Target, a bacterial HypC/HybG/HupF family hydrogenase formation chaperone: MCLAIPGKVLETHLDHEMRMAKVEFGGIIKRICLEYVPEAKIGDYVLVHVGFALAIVDEEEAKRIYEMLESMGGLEELNDPPESERPPTQTLWRRVEPSEAVSLP

Starting binder, a nanobody (VHH) of 113 residues: DVQLVESGGGLVQPGGSLRLSCAASESLSNFAFMAWYRQGPGEQRELVAVIDLFGNTKYADSVKGRFTISRDNAKNMVYLLMSNLRPEDTAVYYCNRPYADPWGQGTQVTVSS

The predicted pose of the binder on its target:
């Protein structure tokens, strides 16, 4: 179970015709696919789930969401690759496949 | 400003259930997250449950397995289904975007035998 996490677009580039970005999440930088938000630009805040940006959010909302995630413990996936750490013993956590993500809104 | 109106509170016995509702003055699809908070007597307001734009949820440990947050974007409604209520769930419940101003008046839930 993963909540979406807001991050700031630092730069963009094309990789095999897919629009990609480096996105910053509280000092951690991840490579994120922008194909669902082609209008996203450097400096925008995007809401990210499972390696994809799915929405653009304004800066104030992004800051409030990030603060909330810090308080609830929703940021752990930024520091722990999902399958490279000891799996949670009591929670079924599975990676959303790209095809599953595409079938969502 | 977005207006949020909470309702559905009341007096219930321990073990009972309630469904709280939150009506928003504009489309919920404009908000990346919606949350329920509560504030008990003499306590700070605490985060109870959150739901993101995509339906992913997270709960405070004290309510996991008993409360369910949901959203109905077509009706501009957010719900909190509370089951197996306990006296410690007694509080004024508020819905809002995370940490946003202003807050509504909330809806009182009282769990008492």
């Amino acid at each position: 179970m993963c909540l979406a996490i807001p991050g700031k677009v630092l730069e963009t580039h094309l990789d095999h015709e897919m629009r990609m970005a480096k996105v910053e999440f509280g000092g951690i930088i991840k490579r994120i696919c922008l194909e669902y938000v082609p209008e996203a630009k450097i400096g925008d805040y995007v809401l990210v789930h499972v390696g994809f940006a799915l929405a653009i959010v304004d800066e104030e909302e992004a800051k409030r969401i990030y603060e909330m995630l810090e308080s609830m413990g929703g940021l752990e996936e930024l520091n722990d690759p999902p399958e490279s750490e000891r799996p949670p013993t009591q929670t079924l956590w599975r990676r959303v496949e790209p095809s599953e993500a595409v079938s969502l809104p | 400003d977005v207006q949020l109106v909470e309702s559905g509170g009341g007096l219930v016995q321990p073990g009972g259930s309630l469904r709280l509702s939150c009506a928003a003055s504009e489309s919920l699809s404009n908000f990346a997250f919606m949350a329920w908070y509560r504030q008990g007597p003499g306590e700070q307001r605490e985060l109870v449950a959150v739901i993101d734009l995509f339906g992913n949820t997270k709960y405070a440990d004290s309510v996991k397995g008993r409360f369910t947050i949901s959203r109905d974007n077509a009706k501009n409604m957010v719900y909190l289904l509370m089951s197996n209520l306990r006296p410690e769930d007694t509080a004024v419940y508020y819905c809002n975007r995370p940490y946003a101003d202003p807050w509504g008046q909330g809806t009182q839930v009282t769990v008492s035998s």

The site combines the target's N-terminal loop (C2, L3, A4), strand residues L47, H49 and L54, and a helix running through E61, R64, I65, M68, L69 and M72. Binder CDR2 lies mainly against the loop and strands, CDR3 follows the helix, and CDR1 reaches both helix and loop. Numbering is sequential along each chain, with no antibody scheme applied. All structures here are predicted, and all effects on binding are computed from them rather than measured. The starting binder is the initial lead.

Trial 1 is F54N in CDR2, where the phenylalanine rests against target A4, L47 and L54. Judged against the current lead, it confers greatly diminished predicted binding and is dropped. N54 only grazes target L54. The lost contacts need not be the whole cause, since asparagine's polar amide or backbone preferences could also suit this spot poorly.

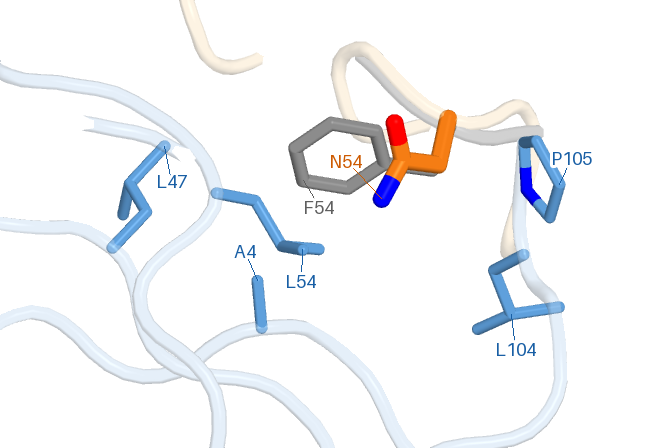
F54N beside target A4, L47 and L54, with the old side chain gray, the new one orange and target residues blue. Each close-up shows one of several predicted models, with close polar atoms joined by dashes; a bond that most other predictions lack is treated as absent in the text.

Trial 2 is F33Y in CDR1. F33 sits among target L3, I65, M68 and L69. If this substitution is made, binding is likely to be better, and the variant becomes the current lead. Y33 keeps those contacts and gains a hydrogen bond to the backbone of target A4. Binder D52 also settles against A4, while binder V50 leaves target L3. The added hydroxyl probably supplies a polar anchor without sacrificing the ring's hydrophobic fit.

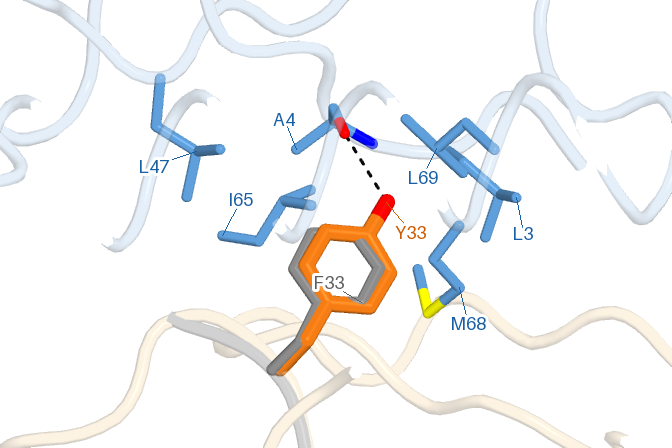
F33Y with target L3, A4, I65, M68 and L69.

Trial 3 combines Y33R, T57I and K58N. Y33 holds the hydrophobic patch and the A4 backbone, T57 brushes target L3, and K58 lies along target L3, M72, G73 and G74. The variant is predicted to perform far worse than the current lead and is set aside. No reliable pose emerges, so new contacts cannot be read. Burying arginine among nonpolar residues is a plausible cost, but the substitutions are not separated.

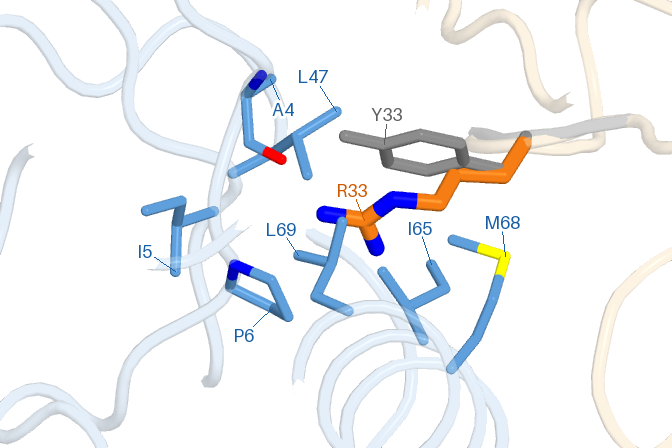
Y33R near target A4, I65, M68 and L69, with the variant overlaid on the earlier design's pose.

Trial 4 is P98A in CDR3, where the proline touches target I65 and M68. It confers improved predicted binding and is carried forward. A98 retains both contacts and adds target R64, although binder Y33 loses target L3 and binder Y99 loses target E67. Releasing proline's backbone constraint may let the loop sit more comfortably on the helix.

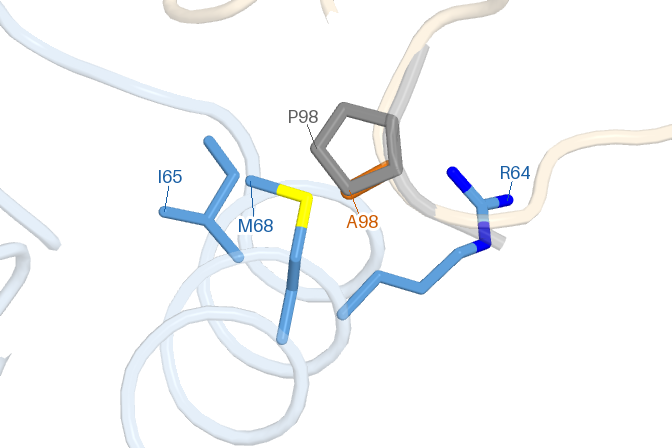
P98A with target R64, I65 and M68.

Trial 5 is F54V, replacing the ring that meets target A4, L47 and L54. With this substitution, binding is likely to be comparable, so the lead stands. V54 barely reaches target L54, but binder L53 now meets target L47 and binder N56 meets target M1. These neighbours may compensate. The ring thus looks dispensable, and its loss alone is unlikely to explain the asparagine result, though that came in an earlier background.

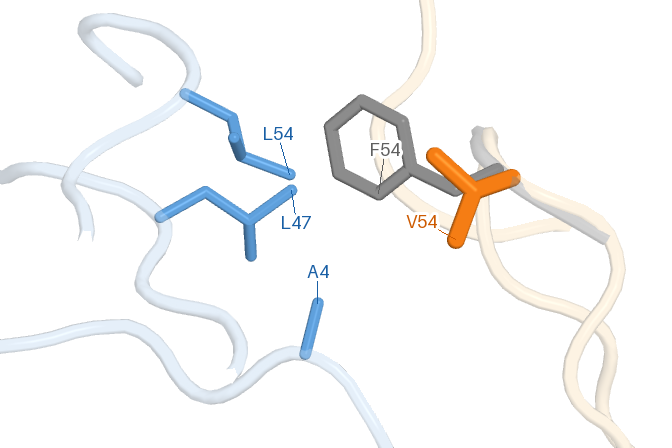
F54V with target A4, L47 and L54.

Trial 6 brings together N56L, Y59V and A98Y. N56 contacts target C2 and L3 and hydrogen-bonds to the C2 backbone and H49. Y59 skims target M72, and A98 touches target R64, I65 and M68. The variant performs worse than the current lead in prediction and is not kept. L56 contacts only target M1, V59 remains marginal, and Y98 trades target M68 for E61. Leucine cannot reproduce asparagine's side-chain hydrogen bonds, which may matter, but the bulk at 98 could also contribute.

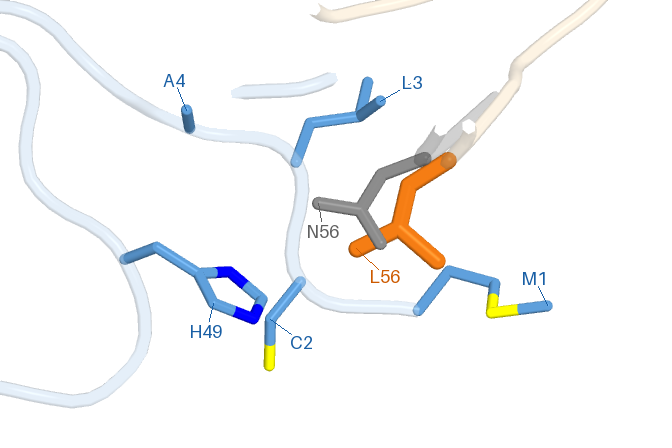
N56L with target M1, C2, L3 and H49.

Trial 7 is A98I, at the alanine facing target R64, I65 and M68. It confers essentially no change in predicted binding, and alanine stays. I98 keeps these partners and forms a backbone hydrogen bond with R64. Elsewhere, small gains and losses appear to cancel, with binder Y33, for example, regaining target L3 but losing L69. The position seems to have room for a larger aliphatic group without needing one.

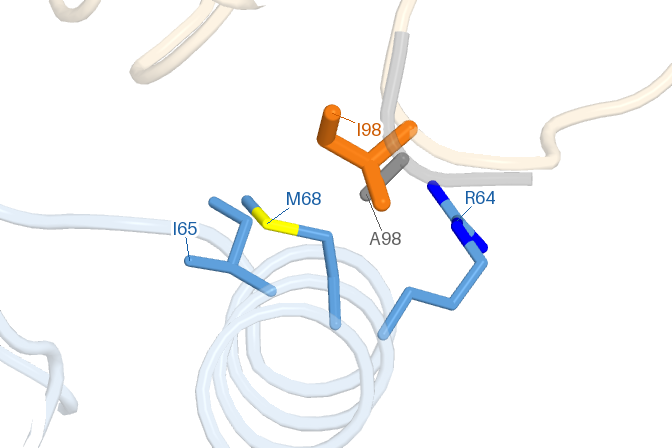
A98I with target R64, I65 and M68.

Trial 8 is A100K in CDR3, where alanine lightly touches target R64. If it is made, binding is likely to be much poorer, so it is discarded. K100 lies directly against R64. Repulsion is the likely reason, particularly as binder R97 already places a positive charge near that arginine.

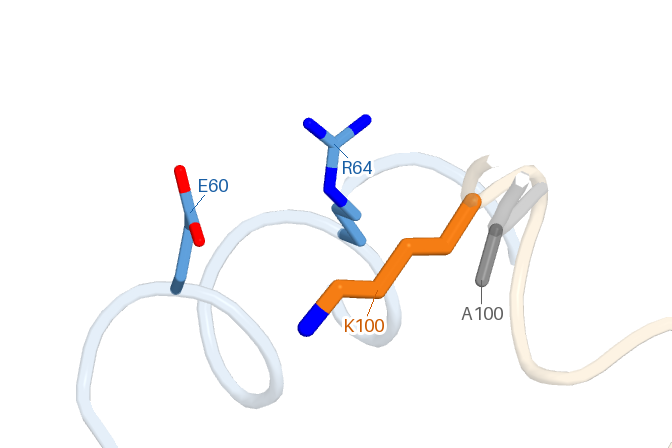
A100K with target E60 and R64.

Trial 9 combines F54V, Y59S and Y99G. F54 covers target A4, L47 and L54, Y59 grazes target M72, and Y99 leans on target M68. The variant is predicted to perform better and becomes the current lead with all three substitutions.

The new residues make only faint contacts: V54 with target L54, S59 with M72 and G99 with R64. Around them, binder R97 forms a salt bridge with target E61, binder Y33 regains target L3, and binder L53 meets target L47. Binder A32 loses its backbone hydrogen bond to E61, and binder A98 its packing against R64 and I65. A more flexible CDR3 may allow the salt bridge. F54V alone was neutral, which points to the other substitutions or the combination, without singling one out.

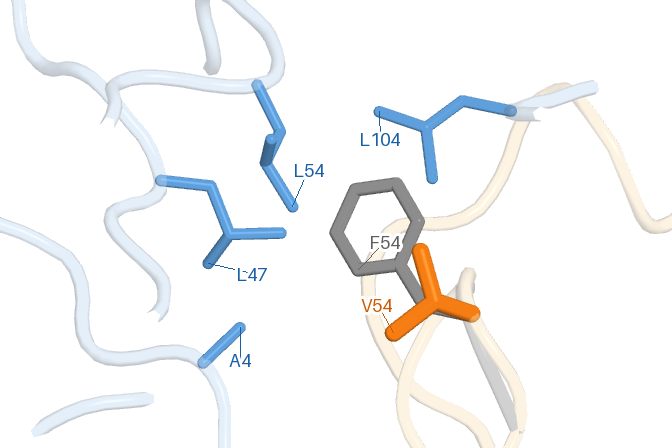
F54V with target A4, L47, L54 and L104.

Trial 10 tests Y33W, L53F and G99P. Y33 contacts target L3, A4, I65, M68 and L69, L53 rests on target L47, and G99 just reaches target R64. Together the substitutions confer sharply diminished predicted binding and are dropped. The complex cannot be modelled with confidence. Larger rings may crowd the interface and proline may stiffen CDR3, but their shares are unknown.

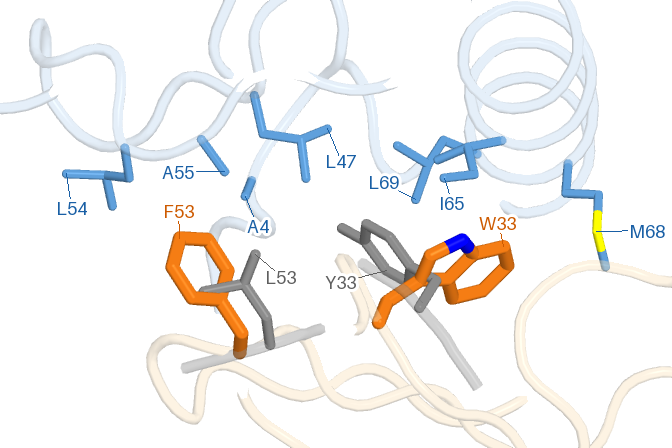
Y33W and L53F with target A4, L47, L54, I65 and M68.

Trial 11 is V54T, at a valine in slight contact with target L54. Binding is likely to be comparable, and valine is retained. T54 makes the same glancing contact. Threonine shares valine's branched shape, so shape may count for more here than strict hydrophobicity.

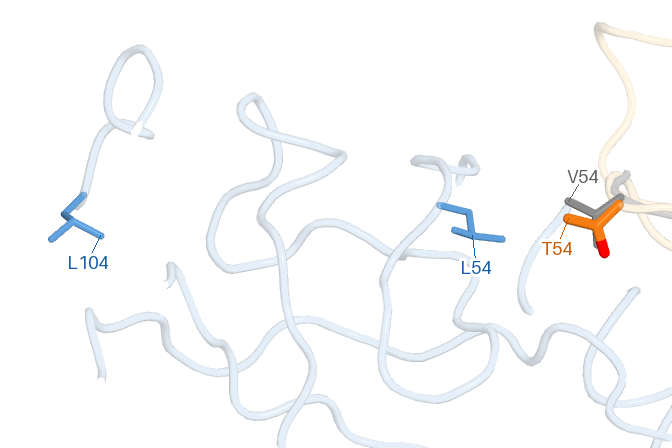
V54T with target L54 and L104.

Trial 12 is Y33L, replacing the tyrosine that links target L3 and A4 to I65, M68 and L69. In prediction the variant performs far worse than the current lead, and it is rejected. L33 keeps only I65 and M68, the hydrogen bond to A4 disappears, and binder A98 loses target M68. Leucine is hydrophobic but appears too short to span loop and helix.

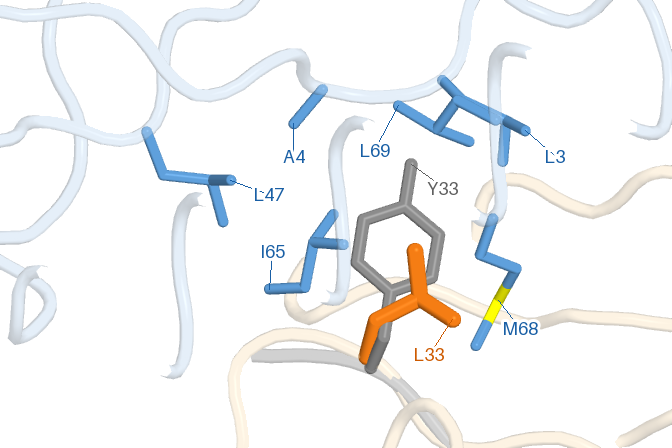
Y33L with target L3, A4, I65, M68 and L69.

Trial 13 is Y33W alone, at the same tyrosine between the target's loop and helix. It confers diminished predicted binding, so tyrosine stays. W33 still contacts target L3, I65, M68 and L69 and hydrogen-bonds to the A4 backbone. However, it no longer packs against A4, binder K58 loses target G73 and G74, and binder A100 loses target R64. The wider ring may ease the rest of the binder away from the surface.

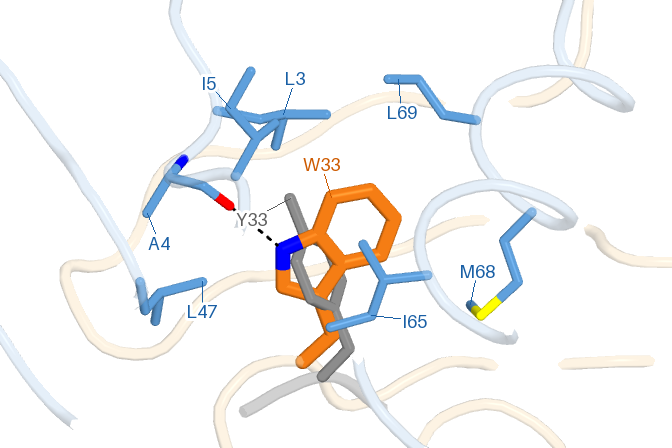
Y33W with target L3, A4, I65, M68 and L69.

Trial 14 is A32F in CDR1, where alanine touches target L47. If it is made, binding is likely to be poorer, and it is not adopted. F32 reaches target L47, A55 and V57, while binder L53 loses target L47. The ring may be competing with its neighbour for space, so that broader contact brings no better fit.

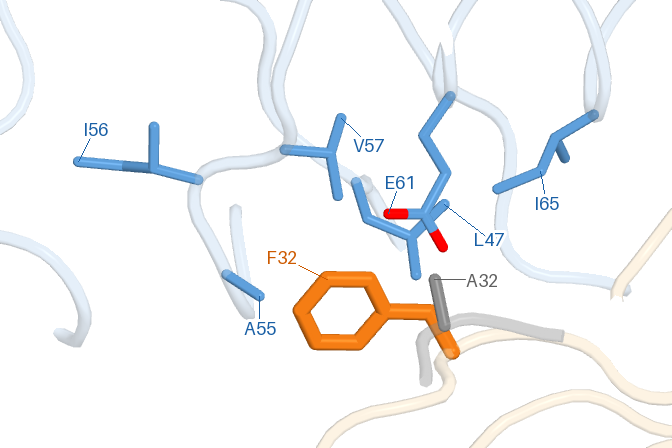
A32F with target L47, A55, V57, E61 and I65.

Trial 15 is T57L in CDR2, where threonine brushes target L3. The variant is predicted to perform on par with the current lead, which is unchanged. L57 only skims target M1 and L3, and binder K58 loses target G73. The side chain probably lies too far toward the rim for extra hydrophobic surface to help.

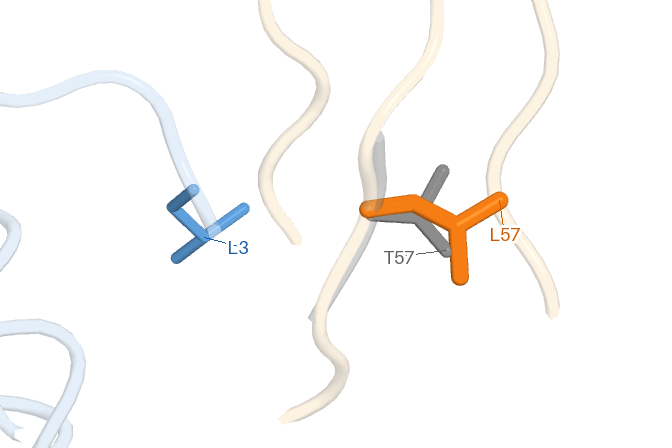
T57L with target L3.

Trial 16 combines A32I, Y33D and N56L. A32 touches target L47, Y33 spans the hydrophobic patch and bonds to the A4 backbone, and N56 contacts target C2 and L3 and bonds to the C2 backbone. The set confers much diminished predicted binding and is dropped. The pose shifts, with I32 against target L47, V57 and I65, D33 against only I65 and M68, and L56 against H49. Both of those backbone anchors are gone and a carboxylate faces nonpolar residues, any of which could contribute.

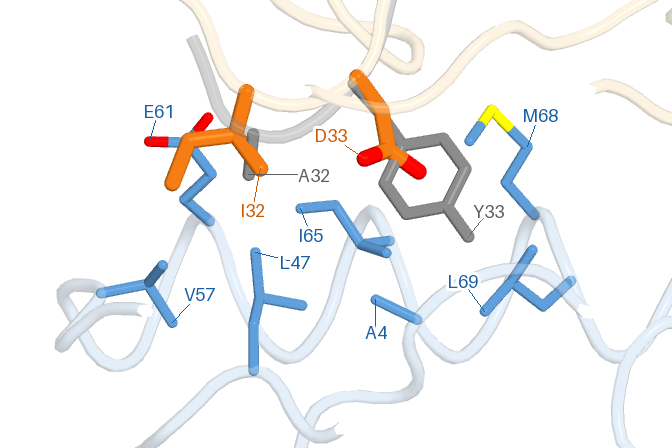
Y33D and A32I with target A4, L47, V57, I65 and M68.

Trial 17 is S59D, at a serine on the fringe of target M72. Binding is likely to be comparable, and serine remains. D59 is equally peripheral, so its charge presumably stays in solvent.

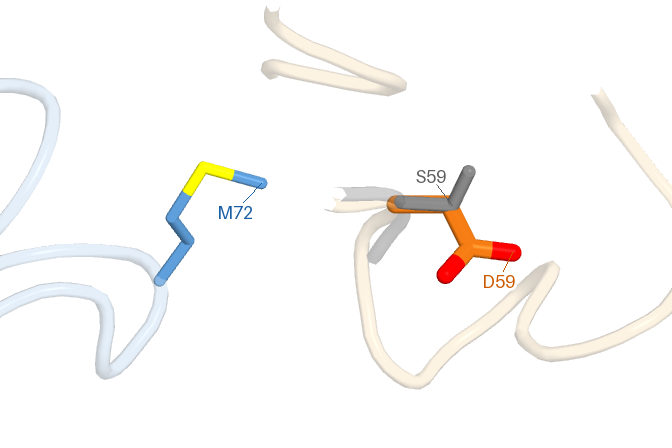
S59D with target M72.

Trial 18 combines Y33F, V54F and G99L. Y33 occupies its patch and bonds to the target A4 backbone, while V54 and G99 graze target L54 and R64, respectively. The variant is predicted to perform worse than the current lead and is set aside. F33 keeps the packing without the hydrogen bond, F54 recovers target A4, L47 and L54, and L99 stays marginal. Binder R97 loses its salt bridge to target E61 as binder A32 regains its backbone bond there. The missing hydroxyl fits trial 2, though the lost salt bridge may matter too.

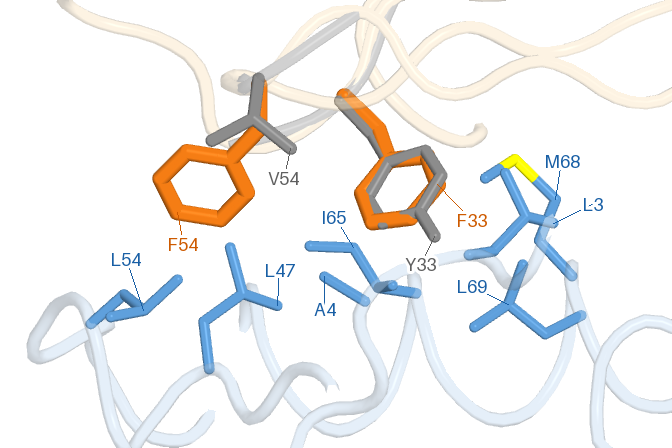
Y33F and V54F with target L3, A4, L47, L54, I65 and M68.

Trial 19 tests Y33L, V54F and A98P. Y33 bridges the target's loop and helix, V54 skims target L54, and A98 touches target M68 and makes a backbone hydrogen bond with R64. The combination confers greatly diminished predicted binding and is not kept. It yields no dependable pose. Y33L alone was already very costly in prediction, and restoring proline may add to the cost.

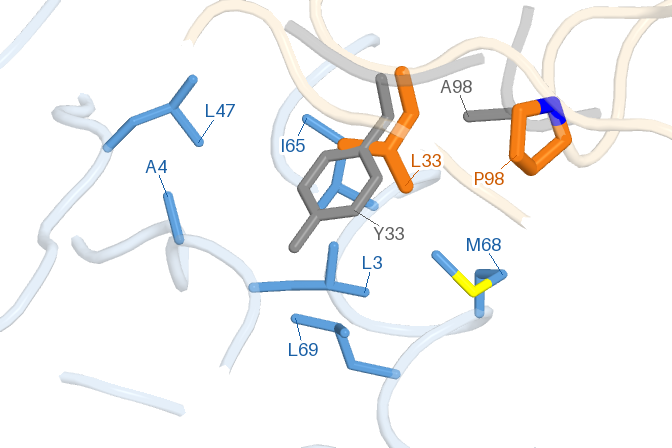
Y33L and A98P with target L3, A4, I65, M68 and L69.

The best design overall is the lead from trial 9, carrying F33Y, F54V, Y59S, P98A and Y99G. Its interface is modelled with confidence, and its predicted binding is far better than that of the starting binder.

Final sequence: DVQLVESGGGLVQPGGSLRLSCAASESLSNFAYMAWYRQGPGEQRELVAVIDLVGNTKSADSVKGRFTISRDNAKNMVYLLMSNLRPEDTAVYYCNRAGADPWGQGTQVTVSS

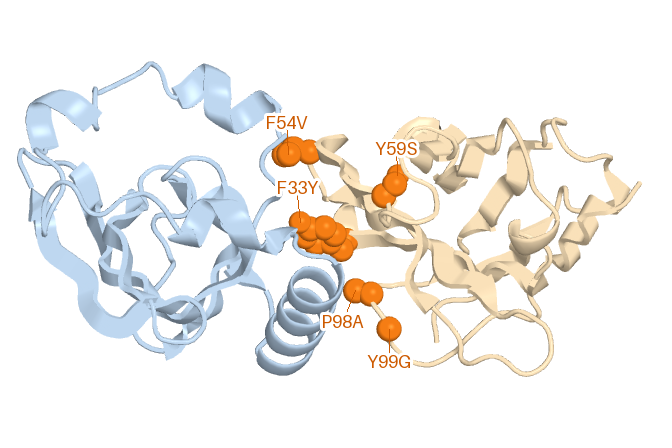
The whole final complex, with the target pale blue, the binder pale orange and side chains that differ from the start as orange spheres.

The predictions favor, above all, tyrosine at binder position 33, with its ring among target L3, I65, M68 and L69 and its hydroxyl able to reach the A4 backbone. Phenylalanine lacks that bond, leucine seems too short and tryptophan too wide, and variants with a charge here fare badly, though always alongside other changes. Binder L47, V50 and K58 cover the adjoining surface around target L3, M68 and M72, while binder D52 and N56 hydrogen-bond to the target's N-terminal backbone. These supporting residues look worth keeping, although none is tested alone.

Along the target helix, the predictions favor a CDR3 with alanine or isoleucine in place of proline at 98, and with R97 paired to target E61. Glycine at 99 belongs to the best combination but is not isolated. Binder position 32 is better small than aromatic, position 54 accepts valine or threonine, and the rim positions 57 and 59 tolerate the changes tried singly. The main things to avoid are losing the tyrosine at 33, bulk that crowds neighbouring contacts, asparagine at 54, and added positive charge at 100 beside target R64.